Researcher: The target is a Tox-MPTase4 domain-containing protein from Flavobacteriales, possibly just one domain of it: MLLPKNSTEIVAFHKLAHVKHWKSIGKEAYKNISKLDREMNVWEQIFKNRDRWTKAELEDALRYINDIRTNPKYGFNELPLDIKL

The starting minibinder is: MDDDDEVEEAAVFVISYLVKNERGKRPIDPEELYQLLKRRFSEEVLERLLEVLEANDDPDDPEGLRAFIRIMREDVERRKARAQ

Computed backbone of the complex, before any changes:
Amino acid sequence: MLLPKNSTEIVAFHKLAHVKHWKSIGKEAYKNISKLDREMNVWEQIFKNRDRWTKAELEDALRYINDIRTNPKYGFNELPLDIKL
Amino acid sequence: MDDDDEVEEAAVFVISYLVKNERGKRPIDPEELYQLLKRRFSEEVLERLLEVLEANDDPDDPEGLRAFIRIMREDVERRKARAQ
């Protein structure tokens, strides 16, 4: 997630979303899922609440998850999400 | 309140502090933040919060948050060393 200077509301939401995901599935399950799984869950929470965010914020969040999905350095080898904002 | 709910509450506390300081244009004081958390939340709750934060560490996060996480980690390590 790109931060212009300091934490913003969507970045704060992103961090809290990780904690909510951990809480919802429990610590043992959370240990056994991938970085992609964790970040996909956060993307889903951001998108579910998409009316809170500007188009630019949603585009940044989409770029973030698509980098994780597609960039060879992560090794997940997924296609980018086909979502129009 | 179970431990998982309390971990979420601690996360909300941290995030609220960061947002408030950003809006007030004040530097984040990571040591102050950690001391405030220790007054309100148990050692076990804070260790669990640390696990979630470290699992999702991002080098692009604000330096204040990253410094705060380092302070938490160092304190956990000190406590474990004393327990031996």
């Amino acid at each position: 997630m790109l931060l212009p200077k300091n934490s913003t509301e969507i970045v704060a939401f992103h961090k809290l979303a990780h904690v909510k995901h951990w809480k919802s599935i429990g610590k043992e399950a959370y240990k056994n899922i991938s970085k992609l799984d964790r970040e996909m869950n956060v993307w889903e929470q951001i998108f579910k609440n998409r009316d809170r965010w500007t188009k630019a914020e949603l585009e940044d969040a989409l770029r973030y998850i698509n980098d994780i999905r597609t960039n060879p350095k992560y090794g997940f080898n997924e296609l980018p999400l086909d979502i129009k904002l | 309140m179970d431990d998982d709910d309390e971990v979420e509450e601690a996360a909300v506390f941290v995030i609220s502090y960061l947002v408030k300081n950003e809006r007030g244009k004040r530097p984040i004081d990571p040591e102050e933040l950690y001391q405030l958390l220790k007054r309100r939340f148990s050692e076990e709750v804070l260790e669990r919060l640390l696990e979630v934060l470290e699992a999702n560490d991002d080098p692009d996060d604000p330096e204040g948050l990253r410094a705060f996480i380092r302070i938490m980690r160092e304190d956990v390590e000190r406590r474990k060393a004393r327990a031996q």

Modeller: All structures and binding outcomes here are computed predictions, with nothing measured.

Researcher: The first step is D58P in the binder. True or false: it is predicted to outperform the starting design, our baseline.

Modeller: False, it is predicted to underperform by a wide margin. Binder D58 lies in the loop between the third and fourth helices and only grazes target K15 and Y64. Proline still grazes K15, and so small a change in contacts doesn't explain the drop. Its ring restricts the backbone, which may not suit this loop.

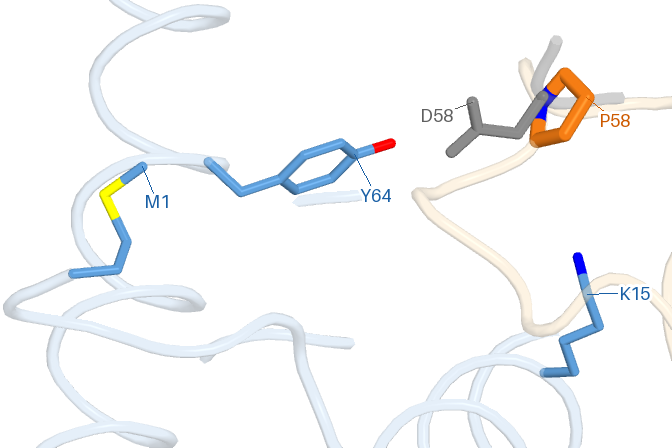
Binder D58P near target K15 and Y64, with the old side chain gray, the new one orange and target residues blue. Each close-up shows one of several predicted models, with close polar atoms joined by dashes; a bond that most other predictions lack is treated as absent in the text.

Researcher: Would E8D be a predicted gain or loss for binding?

Modeller: A large loss. In the binder's first helix, E8 rests against target K20 and K23 and forms a salt bridge with K23. With aspartate, the complex has no reliable placement. The charge is the same but the side chain is one carbon shorter, so reach probably matters, and aspartate is also less comfortable in a helix.

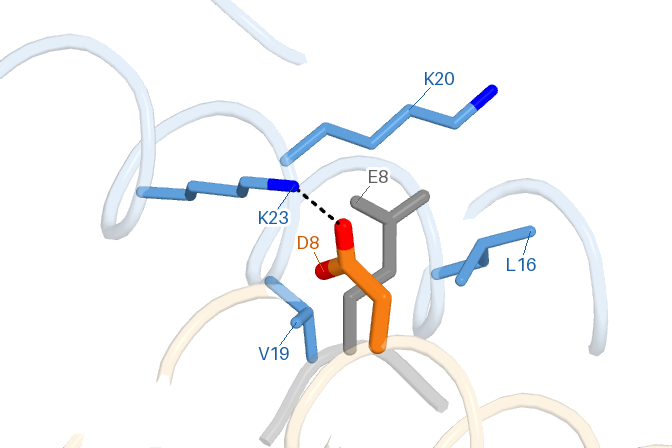
Binder E8D with target V19, K20 and K23.

Researcher: Is the L18V/N56S variant expected to hold the target more tightly?

Modeller: Seemingly not; its predicted grip loosens. Binder position 18, in the first helix, makes no lasting target contact with either residue. Binder N56, in the loop after the third helix, hydrogen bonds to target H18, Y30 and R38. Serine loses those bonds, though it still leans on H18 and makes a backbone hydrogen bond with target K15.

The binder also shifts. Its V52 leaves target H18, while its E8 meets target V19, its V19 meets target T8, and its E51 pairs with target K27. I suspect the lost hydrogen bonds, but L18V could contribute.

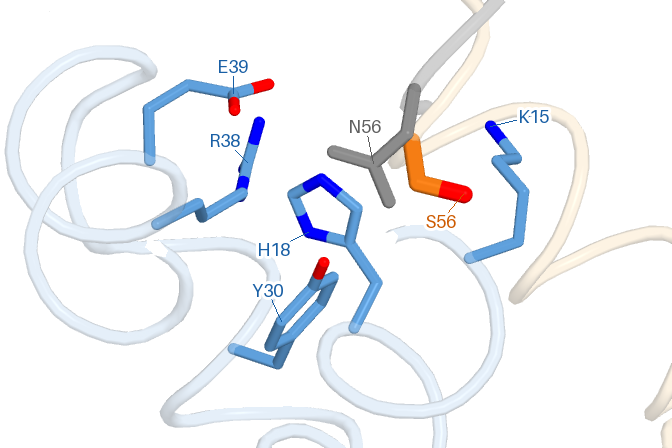
Binder N56S with target K15, H18, Y30 and R38.

Researcher: True or false: V19A/N56H would beat the baseline in the predictions.

Modeller: False, it would fall far short. No dependable pose emerges, so there are no new contacts to read. Binder V19, in the first helix, has no stable target contact in the baseline. A histidine ring may fit poorly where N56 bonds to target H18, Y30 and R38, though the two replacements can't be separated.

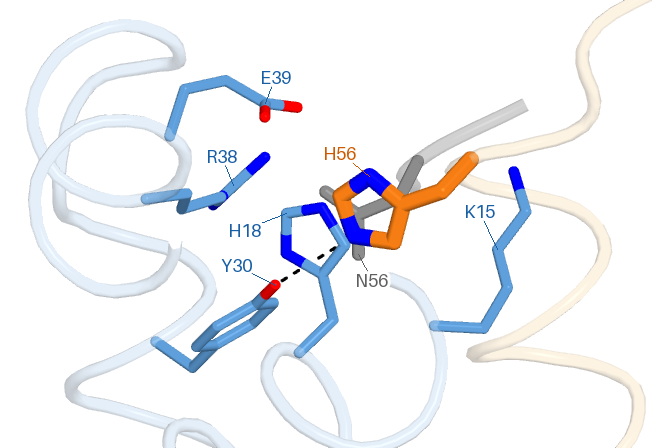
Binder N56H with target H18, Y30 and R38.

Researcher: Is E22A a gain or a loss for modelled binding?

Modeller: Neither one. Binder E22, in the first helix, lies against target N6, and alanine lies against target T8 instead. That suggests the glutamate's charge and length add little here. The starting design remains the baseline.

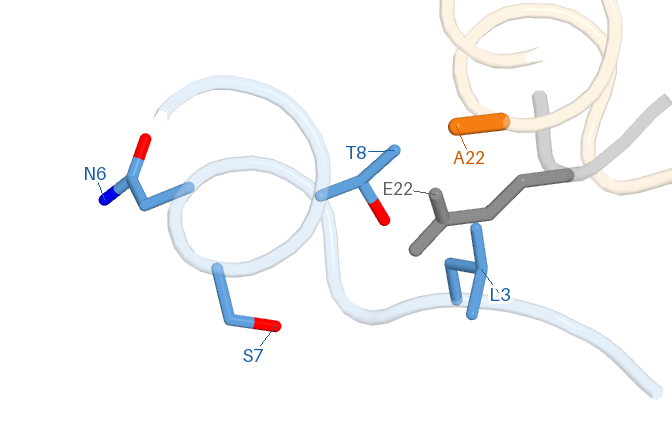
Binder E22A with target N6 and T8.

Researcher: Does D58H give a tighter predicted hold?

Modeller: Seemingly yes, and it becomes the baseline. Where the loop aspartate only brushes target K15 and Y64, histidine settles against Y64. A flat ring is plausibly a better partner for tyrosine than a small carboxylate. Elsewhere, binder R23 gains a salt bridge with target E9 and binder I15 loses touch with target L16, so the effect may not be purely local.

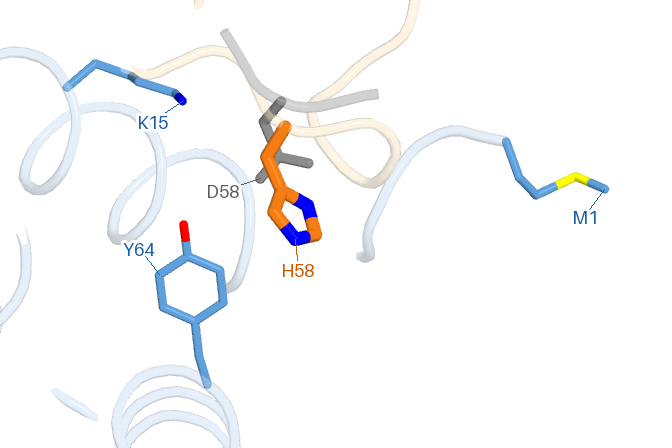
Binder D58H with target K15 and Y64.

Researcher: True or false: E8K/L65K is expected to outperform this new baseline.

Modeller: False, it is expected to do far worse, and its placement on the target is uncertain. In the baseline, binder E8 pairs with target K23 beside K20, and binder L65, in the fourth helix, sits against target K15. Both replacements put a positive charge by target lysines, so repulsion is a likely cause, though either could be responsible.

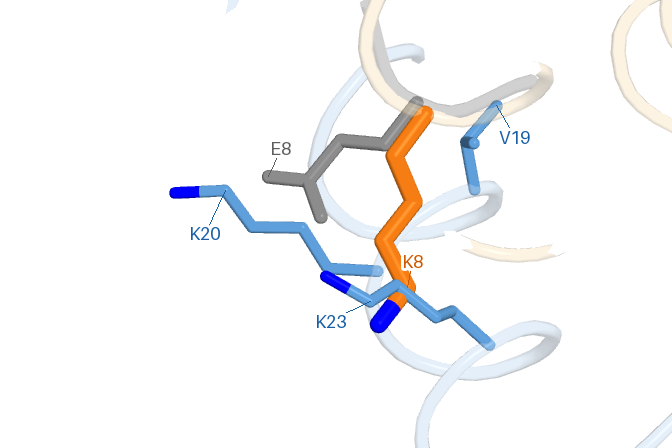
Binder E8K, laid onto the earlier design's pose, with target V19, K20 and K23.

Researcher: Would E51R/L65F count as a computed gain or loss?

Modeller: A loss. Binder E51, in the third helix, lightly touches target K27, while arginine finds no regular partner. Phenylalanine at binder position 65 keeps leucine's contact with target K15, but binder P62 comes away from target V11. Removing an acid near a lysine could hurt, as could a bulkier ring nudging its neighbours. This step doesn't tell them apart.

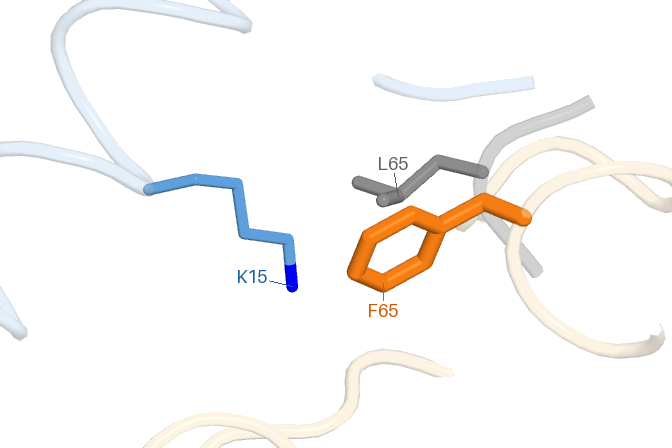
Binder L65F with target K15.

Researcher: Is the R48N variant modelled to hold on more tightly?

Modeller: Seemingly yes, so it is carried forward alongside D58H. Binder R48, in the third helix, touches target W22 in the starting design but has no persistent contact in the current baseline. Asparagine lies against W22 and hydrogen bonds to target K27. A short, neutral amide can accept a bond from lysine, whereas arginine would tend to repel it, which may explain the gain.

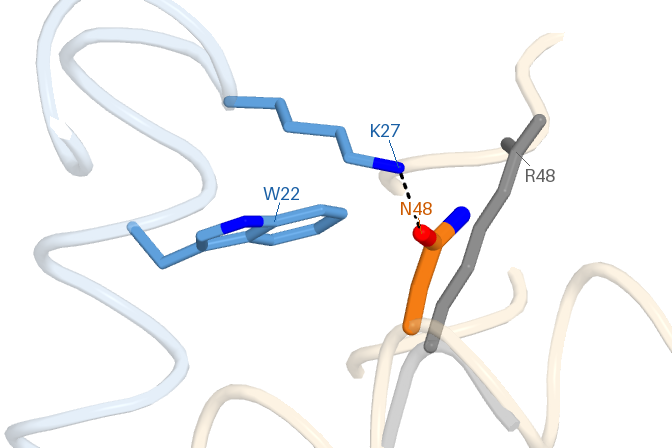
Binder R48N with target W22 and K27.

Researcher: True or false: H58D/D60Y would improve on the baseline's predicted binding.

Modeller: False, it would underperform. Binder H58 now nestles against target H14 and Y64, and returning to aspartate leaves only glancing contact with target K15 and Y64. In the same loop, binder D60 hydrogen bonds to target N6, and tyrosine trades that for contact with target L3. Undoing the earlier histidine gain probably costs something, and the tyrosine's own effect is unknown.

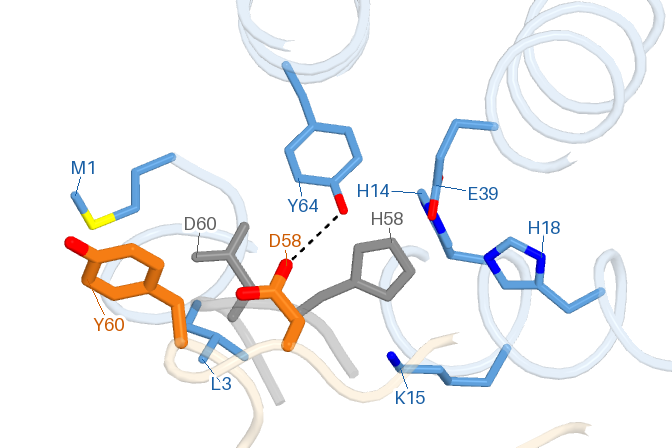
Binder H58D/D60Y with target L3, H14, K15 and Y64.

Researcher: Is E8K/E22Q expected to be a gain or a loss?

Modeller: A loss. Lysine at binder position 8 gives up the salt bridge with target K23 and sits close to the like-charged target K20. Binder E22, now resting on target T8, becomes a glutamine that just skims target L3 and T8. Binder L65 also loses target K15. Since position 22 tolerates alanine in an earlier step, the charge reversal is the likelier cause, though it isn't isolated.

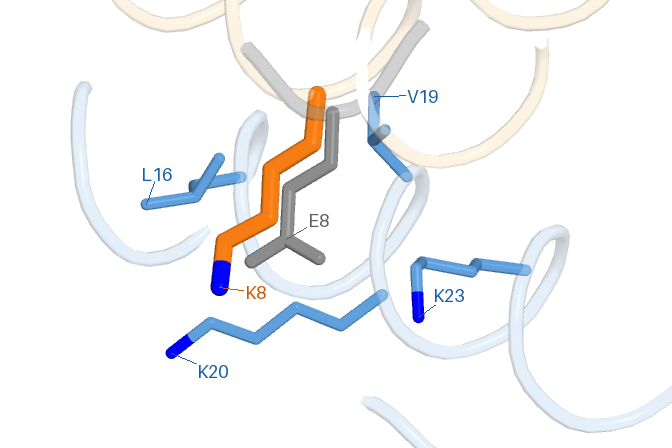
Binder E8K with target K20 and K23.

Researcher: Does D4Y tighten the modelled grip?

Modeller: Seemingly not; the predicted grip stays similar, and the baseline stands. Binder D4, at the start of the first helix, touches target W22. Tyrosine spreads across target W22, K23, G26 and K27 and hydrogen bonds to the K27 backbone. The contacts don't explain the tie, but they show that touching more of the target need not improve a prediction.

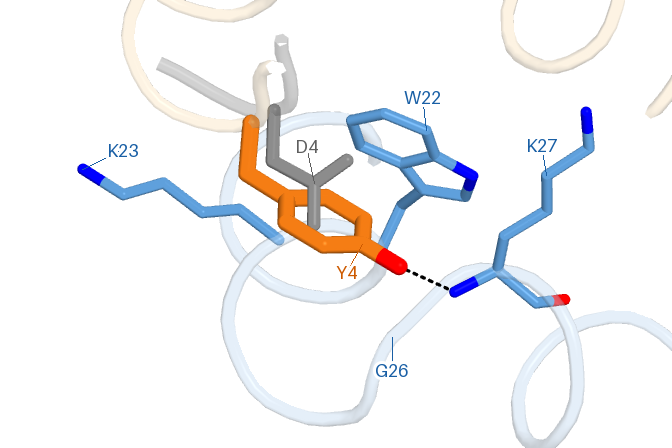
Binder D4Y with target W22, K23, G26 and K27.

Researcher: True or false: D4K/D60N is predicted to outperform the baseline.

Modeller: True, it is predicted to outperform it, and both replacements join the baseline. Lysine at binder position 4 keeps the contact with target W22 and adds target K23. Its long carbon chain can lie along tryptophan, although its charge is no obvious match for K23. Binder position 60 exchanges a hydrogen bond to target N6 for one to the target's own D60. An amide can donate a bond to that acid, where aspartate would be repelled. Either replacement, or both, could account for the gain.

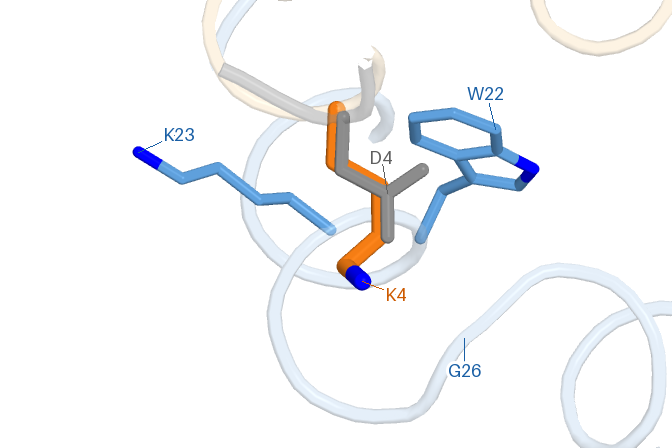
Binder D4K with target W22 and K23.

Researcher: Would K25G/V52I be a gain or a loss in the predictions?

Modeller: Neither one, so the pair isn't kept. Binder position 25, in the loop after the first helix, has no sustained target contact as lysine or glycine. Binder V52, in the third helix, fits against target H18, V19 and W22, and isoleucine meets the same residues. This largely nonpolar patch appears to accept either branched side chain.

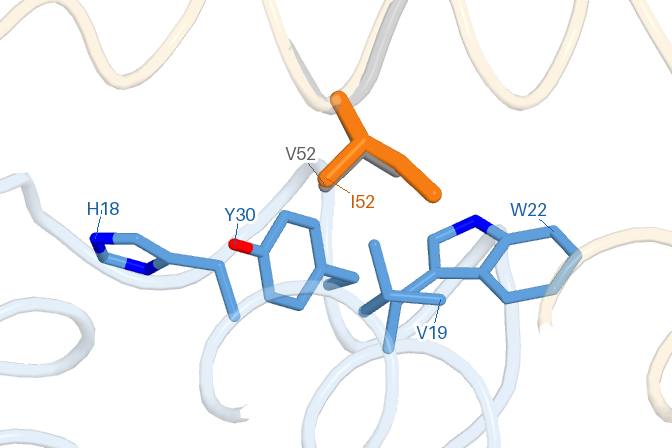
Binder V52I with target H18, V19 and W22.

Researcher: Is V52I alone expected to hold on more tightly?

Modeller: Seemingly not; the expected grip is much the same. Isoleucine again covers target H18, V19 and W22, and binder E22 picks up a hydrogen bond to the backbone of target T8. The extra carbon brings no clear benefit, and the previous tie probably hides no large opposing effects. Valine stays.

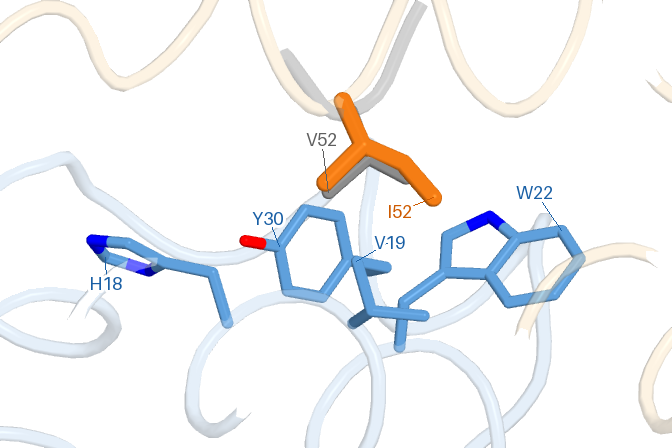
Binder V52I on its own, with target H18, V19 and W22.

Researcher: True or false: I15L would surpass the baseline in computed binding.

Modeller: False, the two would roughly tie. In this baseline, I15 in the binder's first helix contacts target A12, K15 and L16, and so does leucine. The two are equally sized and nonpolar, so the exact branching seems unimportant. Isoleucine is retained.

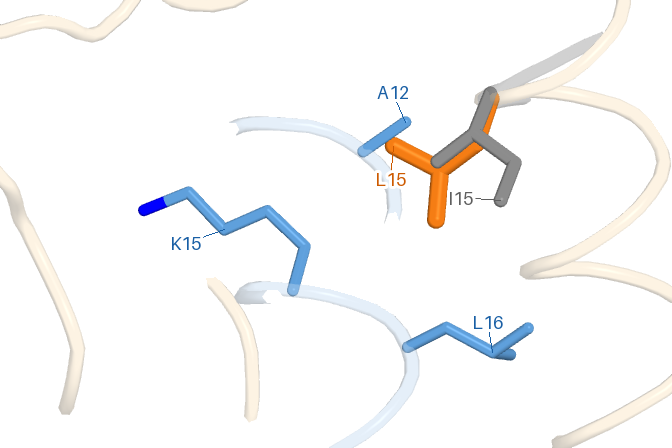
Binder I15L with target A12, K15 and L16.

Researcher: Would N56Q be a predicted gain or loss?

Modeller: A large loss. Glutamine keeps the loop asparagine's backbone hydrogen bond with target K15, along with its bond to and contact with target H18. But the bonds to target Y30 and R38 disappear, as does the backbone hydrogen bond between binder A55 and R38. The amide is unchanged, so one extra carbon probably puts it out of register. This fits the declines in the serine and histidine variants.

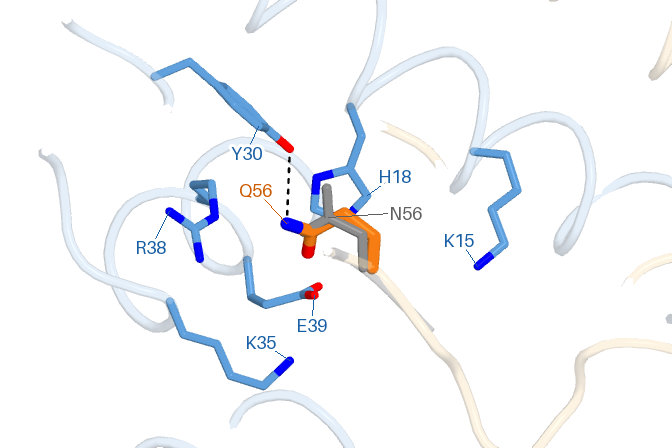
Binder N56Q with target K15, H18, Y30 and R38.

Researcher: Which design comes out best overall?

Modeller: The one carrying D4K/R48N/D58H/D60N, which has a confidently modelled interface and is predicted to bind far better than the start: MDDKDEVEEAAVFVISYLVKNERGKRPIDPEELYQLLKRRFSEEVLENLLEVLEANDHPNDPEGLRAFIRIMREDVERRKARAQ

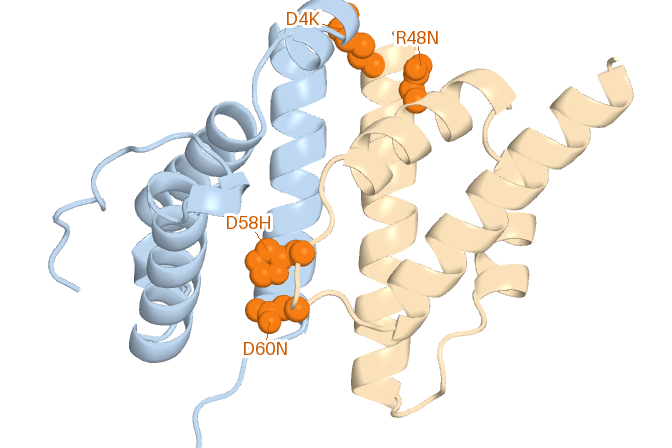
The final complex, with the target pale blue, the binder pale orange and side chains that differ from the start as orange spheres.

Researcher: What does this target want from a binder?

Modeller: The predictions favor precisely sized polar side chains around a nonpolar centre. The clearest preferences are asparagine at binder position 56, bonding to target H18, Y30 and R38, and glutamate at 8, reaching target K23. Binder D5, E51 and D61 add salt bridges to target K23, K27 and K15, and binder R23 pairs with target E9, though none of these is varied alone.

In the centre, binder V7, A11, V12, I15 and V52 cover the target helix from A12 to W22, and binder L65 rests on target K15. Similar aliphatic residues are tolerated at 15 and 52 without a predicted gain.

Around that centre, the predictions favor a neutral amide at binder position 48 by target W22 and K27, and histidine at 58 against target H14 and Y64. Lysine at 4 and asparagine at 60 are favored as a pair.

They argue against proline at 58, shortening the acid at 8, and even a conservative replacement at 56. Variants with new positive charges at 8, 51 or 65 also fare worse, although always with a second replacement present, so keeping acids or nonpolar side chains against those target lysines looks the safer choice.